The starting design was a 94-residue helical minibinder, modelled against the DUF5655 domain-containing protein from Dolichocephalovirinae with three of its helices at the interface.

Target sequence: MTQDLTTEERNAKLAEMADHWREQLKVAQARLDMTVLVGKGFICALDRDQSMAIRADGPDRYRLWPVSAHLTHLLHFTKLDAMRVAAHWNARLPDDKQDLRVSAIHYRDALKTFVEVAKSQIAWIEGGCKAA

Starting design: SRERVEDFFLEIVVEISEAKNPSEREALLERARDFIKRSFKLDPVDSEILDLQFDQLEQYGRNDPRSLRRLIAFLLFSILDFLFSNGVTVPPDD

Backbone model:
Amino acid sequence: MTQDLTTEERNAKLAEMADHWREQLKVAQARLDMTVLVGKGFICALDRDQSMAIRADGPDRYRLWPVSAHLTHLLHFTKLDAMRVAAHWNARLPDDKQDLRVSAIHYRDALKTFVEVAKSQIAWIEGGCKAA
Amino acid sequence: SRERVEDFFLEIVVEISEAKNPSEREALLERARDFIKRSFKLDPVDSEILDLQFDQLEQYGRNDPRSLRRLIAFLLFSILDFLFSNGVTVPPDD
Repeated sequence: MTQDLTTEERNAKLAEMADHWREQLKVAQARLDMTVLVGKGFICALDRDQSMAIRADGPDRYRLWPVSAHLTHLLHFTKLDAMRVAAHWNARLPDDKQDLRVSAIHYRDALKTFVEVAKSQIAWIEGGCKAA
Repeated sequence: SRERVEDFFLEIVVEISEAKNPSEREALLERARDFIKRSFKLDPVDSEILDLQFDQLEQYGRNDPRSLRRLIAFLLFSILDFLFSNGVTVPPDD
């Protein structure tokens, strides 16, 4: 009886986690379907893996921030502005932090990777969280 | 606060992306797991689910093609976003 309730609670929480990923996937796919922003939506993403991008917290400081379906803090750059920010950031990197170099990319390239991760996580959760 | 937890994970993601071997990445993921368990009040089912998620992350870390590091970053922040979105409590100050 107690173990049956724990199993039900576990399954309910896993379903909530899958629904969370589905909501993020829905937002990311909607942004990928938007053609109006294609020419203006640039971010300064890590060269190595595009997992993080520069978020401007003020004129003198930039921070790395995770790329996700919710790009509102990252999408303020025209292509030229993103290139200028990336050059400024890269020029200030210490010699031992060159793995943090960024490039100006269109937001769609980072979102394509996110969509793949979201789909993979939904499948993993619904498959019982087992190794592939 | 959420900002304090986010700052900790941003530091961990940077350190994982700079780590040179699977042992270093595993240690960093263990620090992240312990930090979550101290920062949130997890019942046993939530703790089991967290452990499943971190076991997946550790498998990615052990395989270490450079292309998998971005998946680790996405997964870590997805876990954080899930915990906050589902109302798992962070103890109040003092």

The binder's helix 1 lay along the target's strand residues M52, R63, W65 and P66. Helix 3 followed the target helix bearing R10, K13, L14 and M17, pairing acidic side chains with its basic ones. Helix 4 ran between the two, with the binder's F74 set among the target's S51, V67, T113, F114 and V117. All structures and binding effects described here were computed, and none was measured. Each round altered the best design up to that point, called the template, and was compared with it.

Round 1 tried R70→D in helix 4, and the variant ranked lower. The arginine had rested against the target's D49, S51 and T113, whereas the aspartate variant could not be placed on the target with confidence. Aspartate is much shorter and brings a negative charge near the target's D49, so lost reach and repulsion may both have contributed. The starting design remained the template.

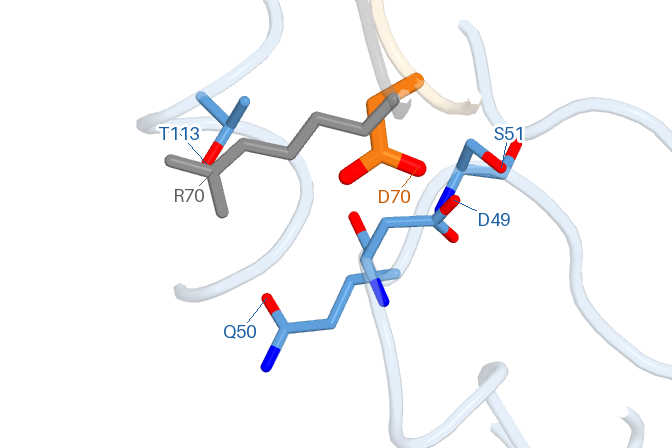
R70→D laid onto the earlier design's pose near the target's D49, Q50, S51 and T113, with the old side chain gray, the new one orange and target residues blue. Throughout, dashed lines are the polar contacts of just the one model drawn; some don't hold up in repeat predictions, and the text doesn't count them.

Round 2 combined Q59→H in helix 3 with L71→I in helix 4, and computed binding went up. Q59 had only grazed the target's A131, while the histidine settled against A132. Isoleucine kept the leucine's hydrophobic contact with the target's V117. Elsewhere, the binder's S17 gained a hydrogen bond to R48, its A73 met M52, and its R70 traded contacts with S51 and T113 for a salt bridge to E116. Neither substitution was tested alone, so the credit could not be divided. Both were carried forward.

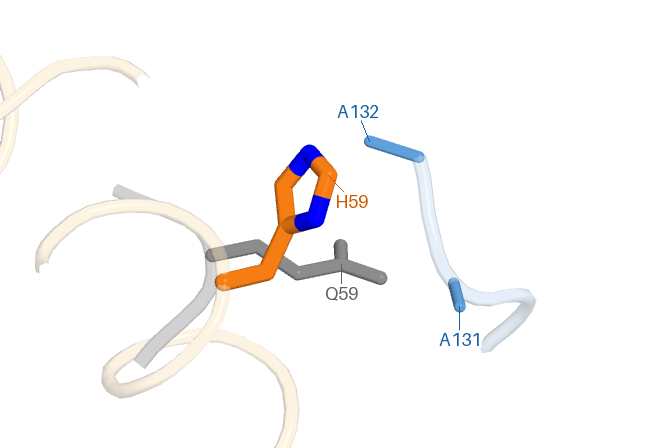
Q59→H beside the target's A131 and A132.

In round 3, F82→L in helix 4 gave a better predicted binder. The phenylalanine had touched the target's E16, M17 and H20, and the leucine kept M17 and H20. The binder's N86 now formed a hydrogen bond to E16 and its R69 lay against R48, although its D43 lost a salt bridge with K13. A smaller hydrophobic side chain may have fitted this helix surface more easily while leaving E16 room for a polar partner. This variant became the template.

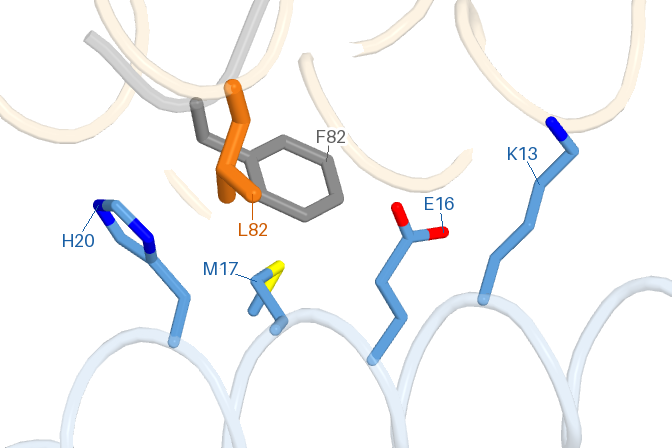
F82→L with the target's K13, E16, M17 and H20.

Round 4 made L10→A in helix 1, which left computed binding about the same. Leucine had reached both W65 and P66 of the target, and alanine reached only W65. Further along the helix, the binder's V14 gained contacts with M52 and L64, and its E18 with L100. These may have offset what the shorter side chain gave up. The substitution was not adopted in this round.

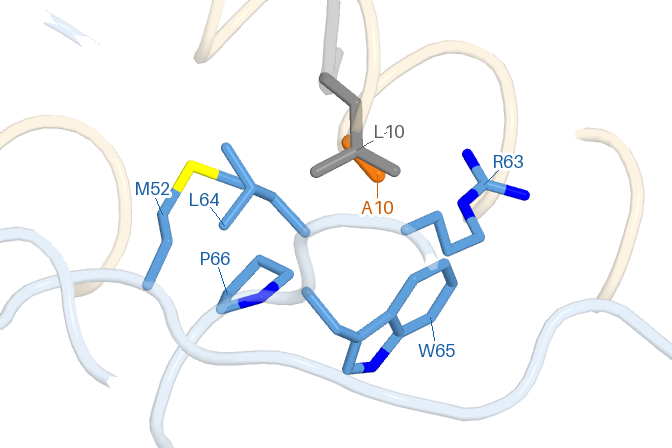
L10→A with the target's M52, R63, L64, W65 and P66.

With R70→F in round 5, the design ranked far lower. In the template, the arginine made only light contact with the target's D49, S51, T113, E116 and V117, and the phenylalanine variant had no reliable binding mode. Since an acid and an aromatic ring both fared poorly here, the flexible, positively charged arginine probably suited the nearby D49 and E116 more than its light contacts suggested. R70 was kept.

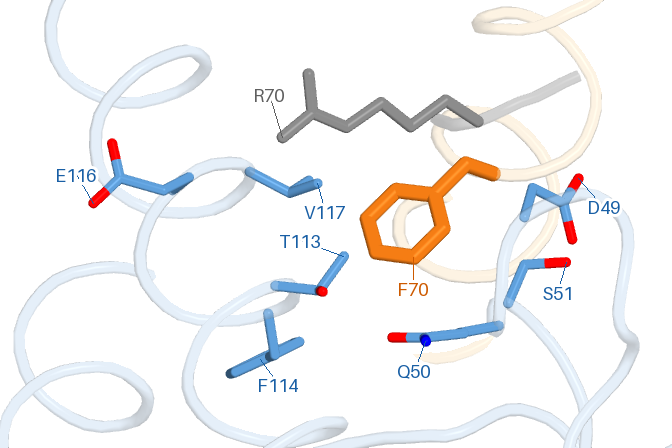
R70→F among the target's D49, Q50, S51, T113, F114, E116 and V117.

Round 6 introduced N86→D in helix 4, and the result was expected to be a much weaker binder. The asparagine had been hydrogen-bonded to the target's E16. With aspartate, the prediction no longer settled on a trustworthy complex. The two side chains are nearly the same size, so the likely cause was chemical, as an amide that can donate a hydrogen bond to glutamate became a carboxylate that repels it. The template was unchanged.

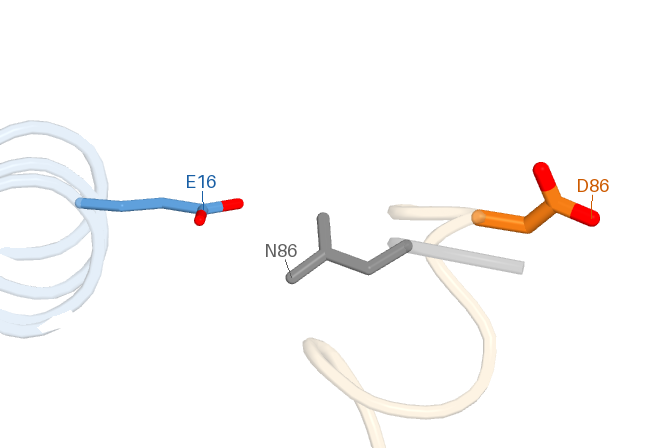
N86→D laid onto the earlier design's pose next to the target's E16.

V45→Y, in round 7, sent computed binding sharply down. This helix 3 valine had nestled against the target's E9, R10 and K13, whose long side chains offer nonpolar stems to a small neighbour. The tyrosine variant's position on the target was uncertain. A large ring probably could not fit where the two helices ran so close together, and the valine stayed.

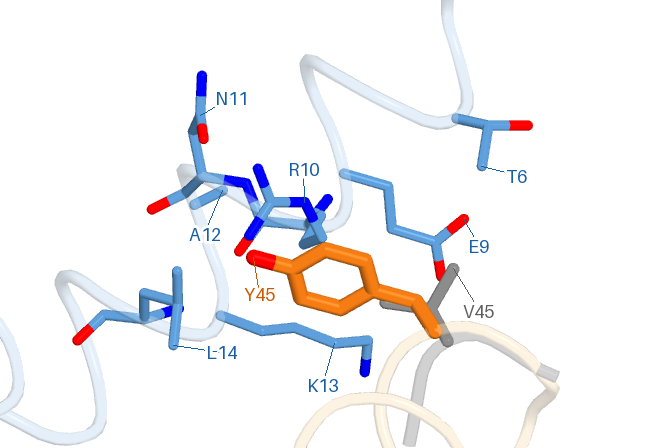
V45→Y laid onto the earlier design's pose with the target's T6, E9, R10, N11, A12, K13 and L14.

Round 8 paired D46→N in helix 3 with N86→D, making a far poorer predicted binder. The binder's D46 had lain against the target's K13 and formed a salt bridge with it, while N86 had its hydrogen bond to E16. No dependable arrangement emerged for the variant. Asparagine at 46 would remove the charge pairing, but N86→D had already caused a large drop alone, so the round said little about D46→N itself. Neither was kept.

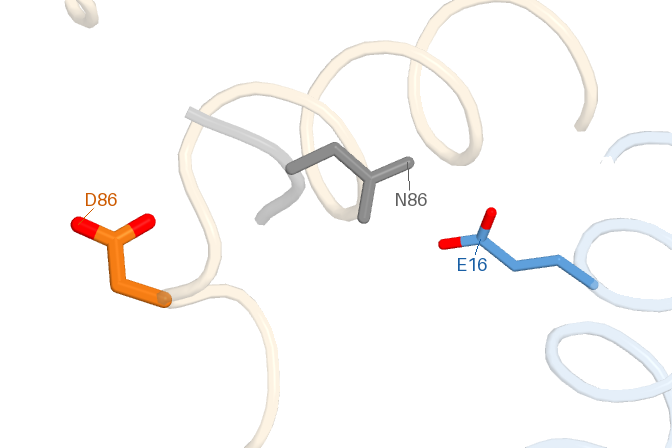
N86→D, from the double substitution, laid onto the earlier design's pose by the target's E16.

Round 9 tested S78→W in helix 4, which ranked lower. The serine had sat against the target's W21. Tryptophan instead reached M17 and H20 and made a hydrogen bond to H20. The binder also gained salt bridges from D43 to K13 and from R69 to D49, and a contact from R70 to T113. However, its F74 lost touch with S51, V67 and V117. The bulky ring may have shifted helix 4 enough to unseat F74, at a cost the new contacts did not repay. Serine was retained.

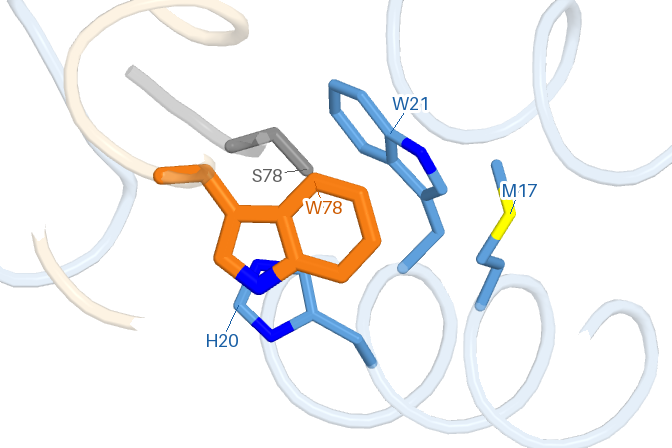
S78→W with the target's M17, H20 and W21.

In round 10, E6→R in helix 1 was expected to hurt binding badly. The glutamate had leaned on the target's W65, and the arginine variant gave no convincing docked structure. That contact alone did not explain the size of the drop, since arginine can also lie against tryptophan. One possibility was that the reversed charge was unwelcome near the target's R63, which paired with the binder's neighbouring D7. The template kept E6.

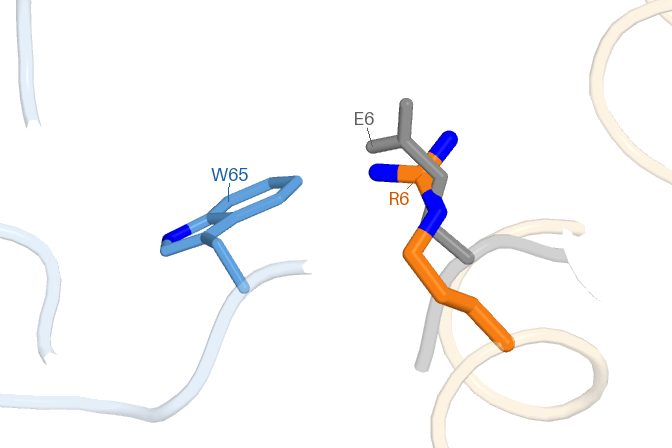
E6→R beside the target's W65.

Round 11 made the conservative substitution R69→K in helix 4, and computed binding rose. The arginine had touched the target's R48, bringing two positive groups close together. Lysine kept the contact without that close approach of like charges. Because lysine is also positive, the gain probably came from where its slimmer side chain placed the charge. K69 joined the template.

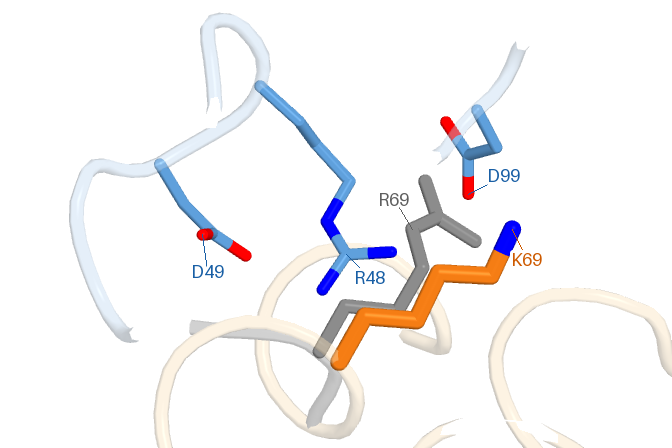
R69→K near the target's R48, D49 and D99.

Round 12 brought A73→V in helix 4, and the design ranked far lower. The alanine's methyl group had fitted against the target's M52 and P66, while with valine the binder's placement became unreliable. The space was probably too tight for a branched side chain, and valine is also less favourable in a helix. Alanine stayed.

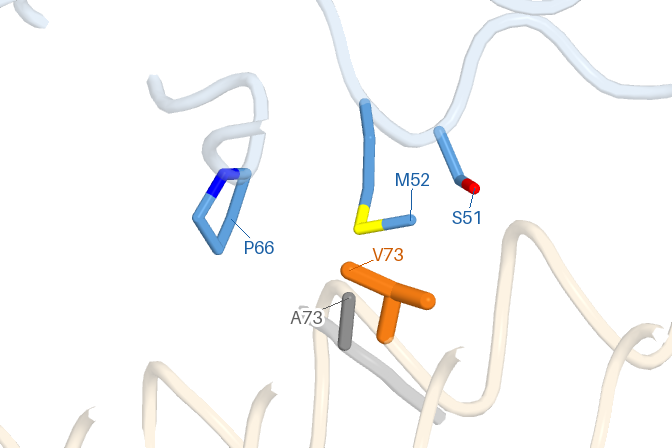
A73→V with the target's S51, M52 and P66.

The I49→R variant of round 13 was a much poorer predicted binder. In helix 3, the isoleucine had covered the target's L14 and M17 and lain alongside K13. No credible complex was obtained with arginine. It would put a charge on a hydrophobic patch, close to the already positive K13 and R10, which plausibly accounted for the result. The substitution was dropped.

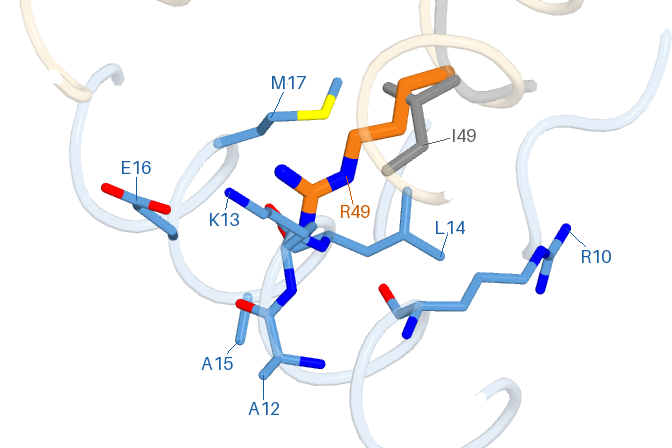
I49→R laid onto the earlier design's pose with the target's R10, A12, K13, L14, A15, E16 and M17.

Round 14 changed two helix 4 residues, A73→M and L75→E, and computed binding fell steeply. A73 had sat against the target's M52 and P66, and L75 against W21 and Q121. How the variant would bind was left unresolved. Methionine may have crowded the site, as valine seemed to, and glutamate would replace a hydrophobic partner of W21 with a charge. Either could have been responsible, and both were discarded.

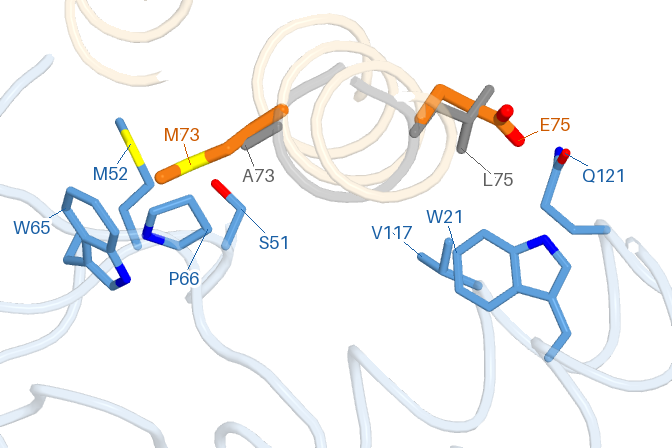
L75→E and A73→M laid onto the earlier design's pose with the target's W21, S51, M52, W65, P66, V117 and Q121.

In round 15, F74→Y and F77→E, both in helix 4, were together expected to weaken binding. Tyrosine kept the phenylalanine's contacts with the target's S51, V67, T113, F114 and V117. F77 had met W65 and P66, but glutamate retained only P66. The binder's I71 and L75 came away from V117 and W21 respectively, while its F9 gained P66 and its D81 a hydrogen bond to H20. Adding polar groups to this largely hydrophobic face may have loosened the fit, though the two effects could not be separated. The template kept both phenylalanines.

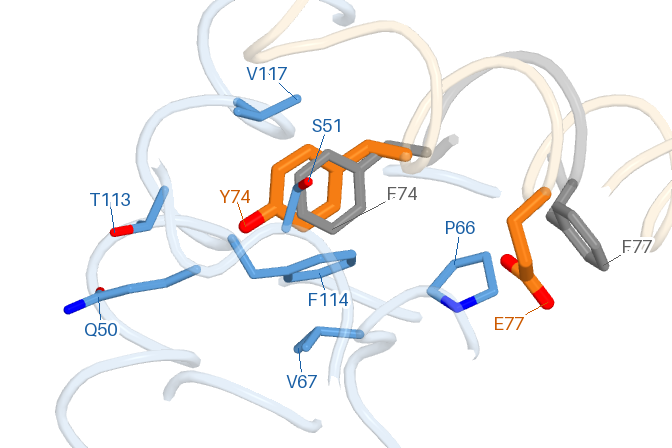
F74→Y and F77→E with the target's Q50, S51, P66, V67, T113, F114 and V117.

Round 16 joined D46→K in helix 3 to L82→M in helix 4, and the pair ranked far lower. D46 had formed its salt bridge with the target's K13, and L82 had touched M17 and H20. The variant's binding geometry could not be predicted with any assurance. Turning an attraction to K13 into a repulsion was the more obvious chemical suspect, but neither substitution was tried alone. Neither entered the template.

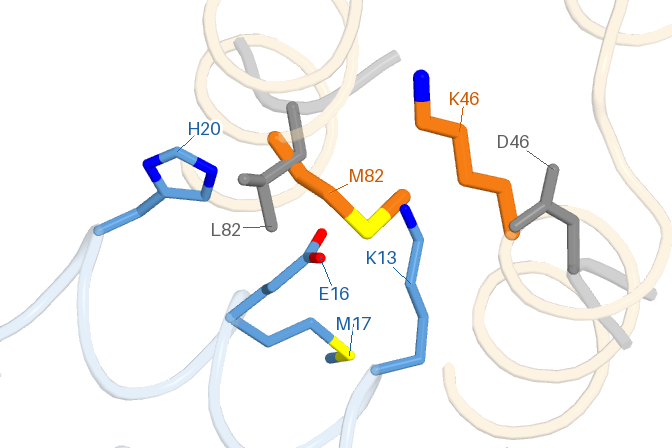
L82→M and D46→K with the target's K13, E16, M17 and H20.

Round 17 shortened a helix 1 side chain with E6→D, giving a poorer predicted binder. Aspartate still touched the target's W65, although the binder's distant I71 lost its contact with V117. The local contacts offered no clear explanation. Taken with E6→R, the result suggested that both the length and the charge of glutamate mattered, and aspartate's weaker preference for helices may have played a part. E6 remained.

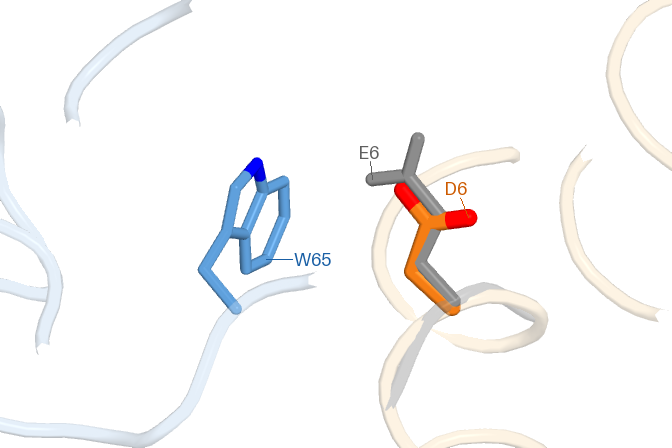
E6→D beside the target's W65.

Round 18 combined L10→A and S17→I in helix 1 with S47→A in helix 3, and the design ranked higher. As before, A10 kept the target's W65 and gave up P66, while the binder's V14 gained L64 and its E18 gained L100. Isoleucine at 17 exchanged the serine's hydrogen bond to R48 for glancing contacts with L46, M52, D99 and L100, a mostly hydrophobic patch. Position 47 had no lasting contact with the target in either form, though alanine may have steadied the helix. The binder's D43 regained its salt bridge with K13, and N86 lost its hydrogen bond to E16. Since L10→A had been about neutral alone, the gain probably involved the other substitutions or the combination. All three were kept.

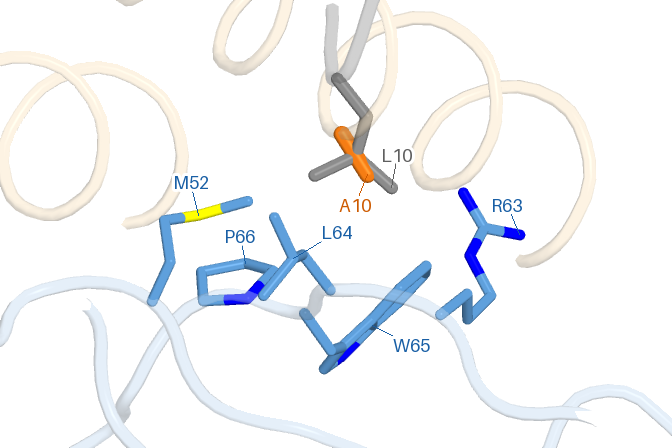
L10→A, from the triple substitution, with the target's M52, R63, L64, W65 and P66.

The round 18 design was the best overall. It carried L10→A, S17→I, S47→A, Q59→H, R69→K, L71→I and F82→L, ranked far higher than the starting design, and had a confidently predicted interface.

Final design: SRERVEDFFAEIVVEIIEAKNPSEREALLERARDFIKRSFKLDPVDAEILDLQFDQLEHYGRNDPRSLKRIIAFLLFSILDLLFSNGVTVPPDD

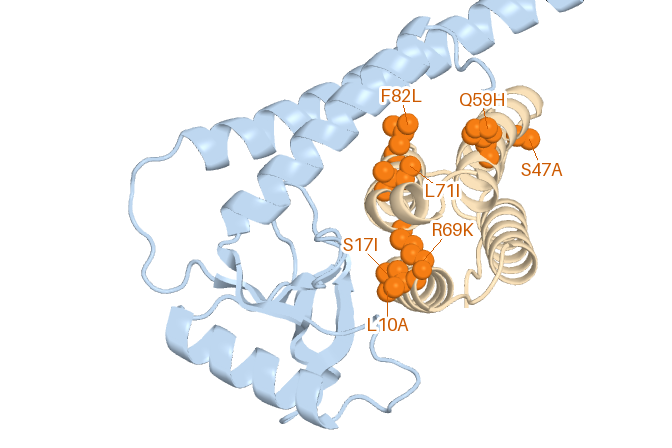
The whole final complex, with the target pale blue, the binder pale orange and the side chains that differ from the start shown as orange spheres.

For this target, the predictions favored a closely fitted hydrophobic centre on the binder's helix 4. F74 sat among the target's V67, F114 and V117, supported by I71 on V117, L75 on W21 and F77 on P66, although these positions were only varied in pairs. Small side chains were preferred at binder positions 73 and 78, and leucine over phenylalanine at 82. On helix 3, the predictions favored a compact V45 and a hydrophobic I49 over the target's L14 and M17, while helix 1 tolerated either leucine or alanine at position 10.

Around that centre, the favored designs complemented the target's charges, with the binder's D43 and D46 facing K13, E48 facing R10, D7 and E11 facing R63, E18 facing K97 and R70 facing E116. They had glutamate at position 6 beside the target's W65, lysine at 69 beside R48 and a neutral amide at 86 near E16. The predictions argued against extra bulk at binder positions 45, 73 and 78, charges on the hydrophobic face, and like charges set opposite the target's K13, E16 or D49.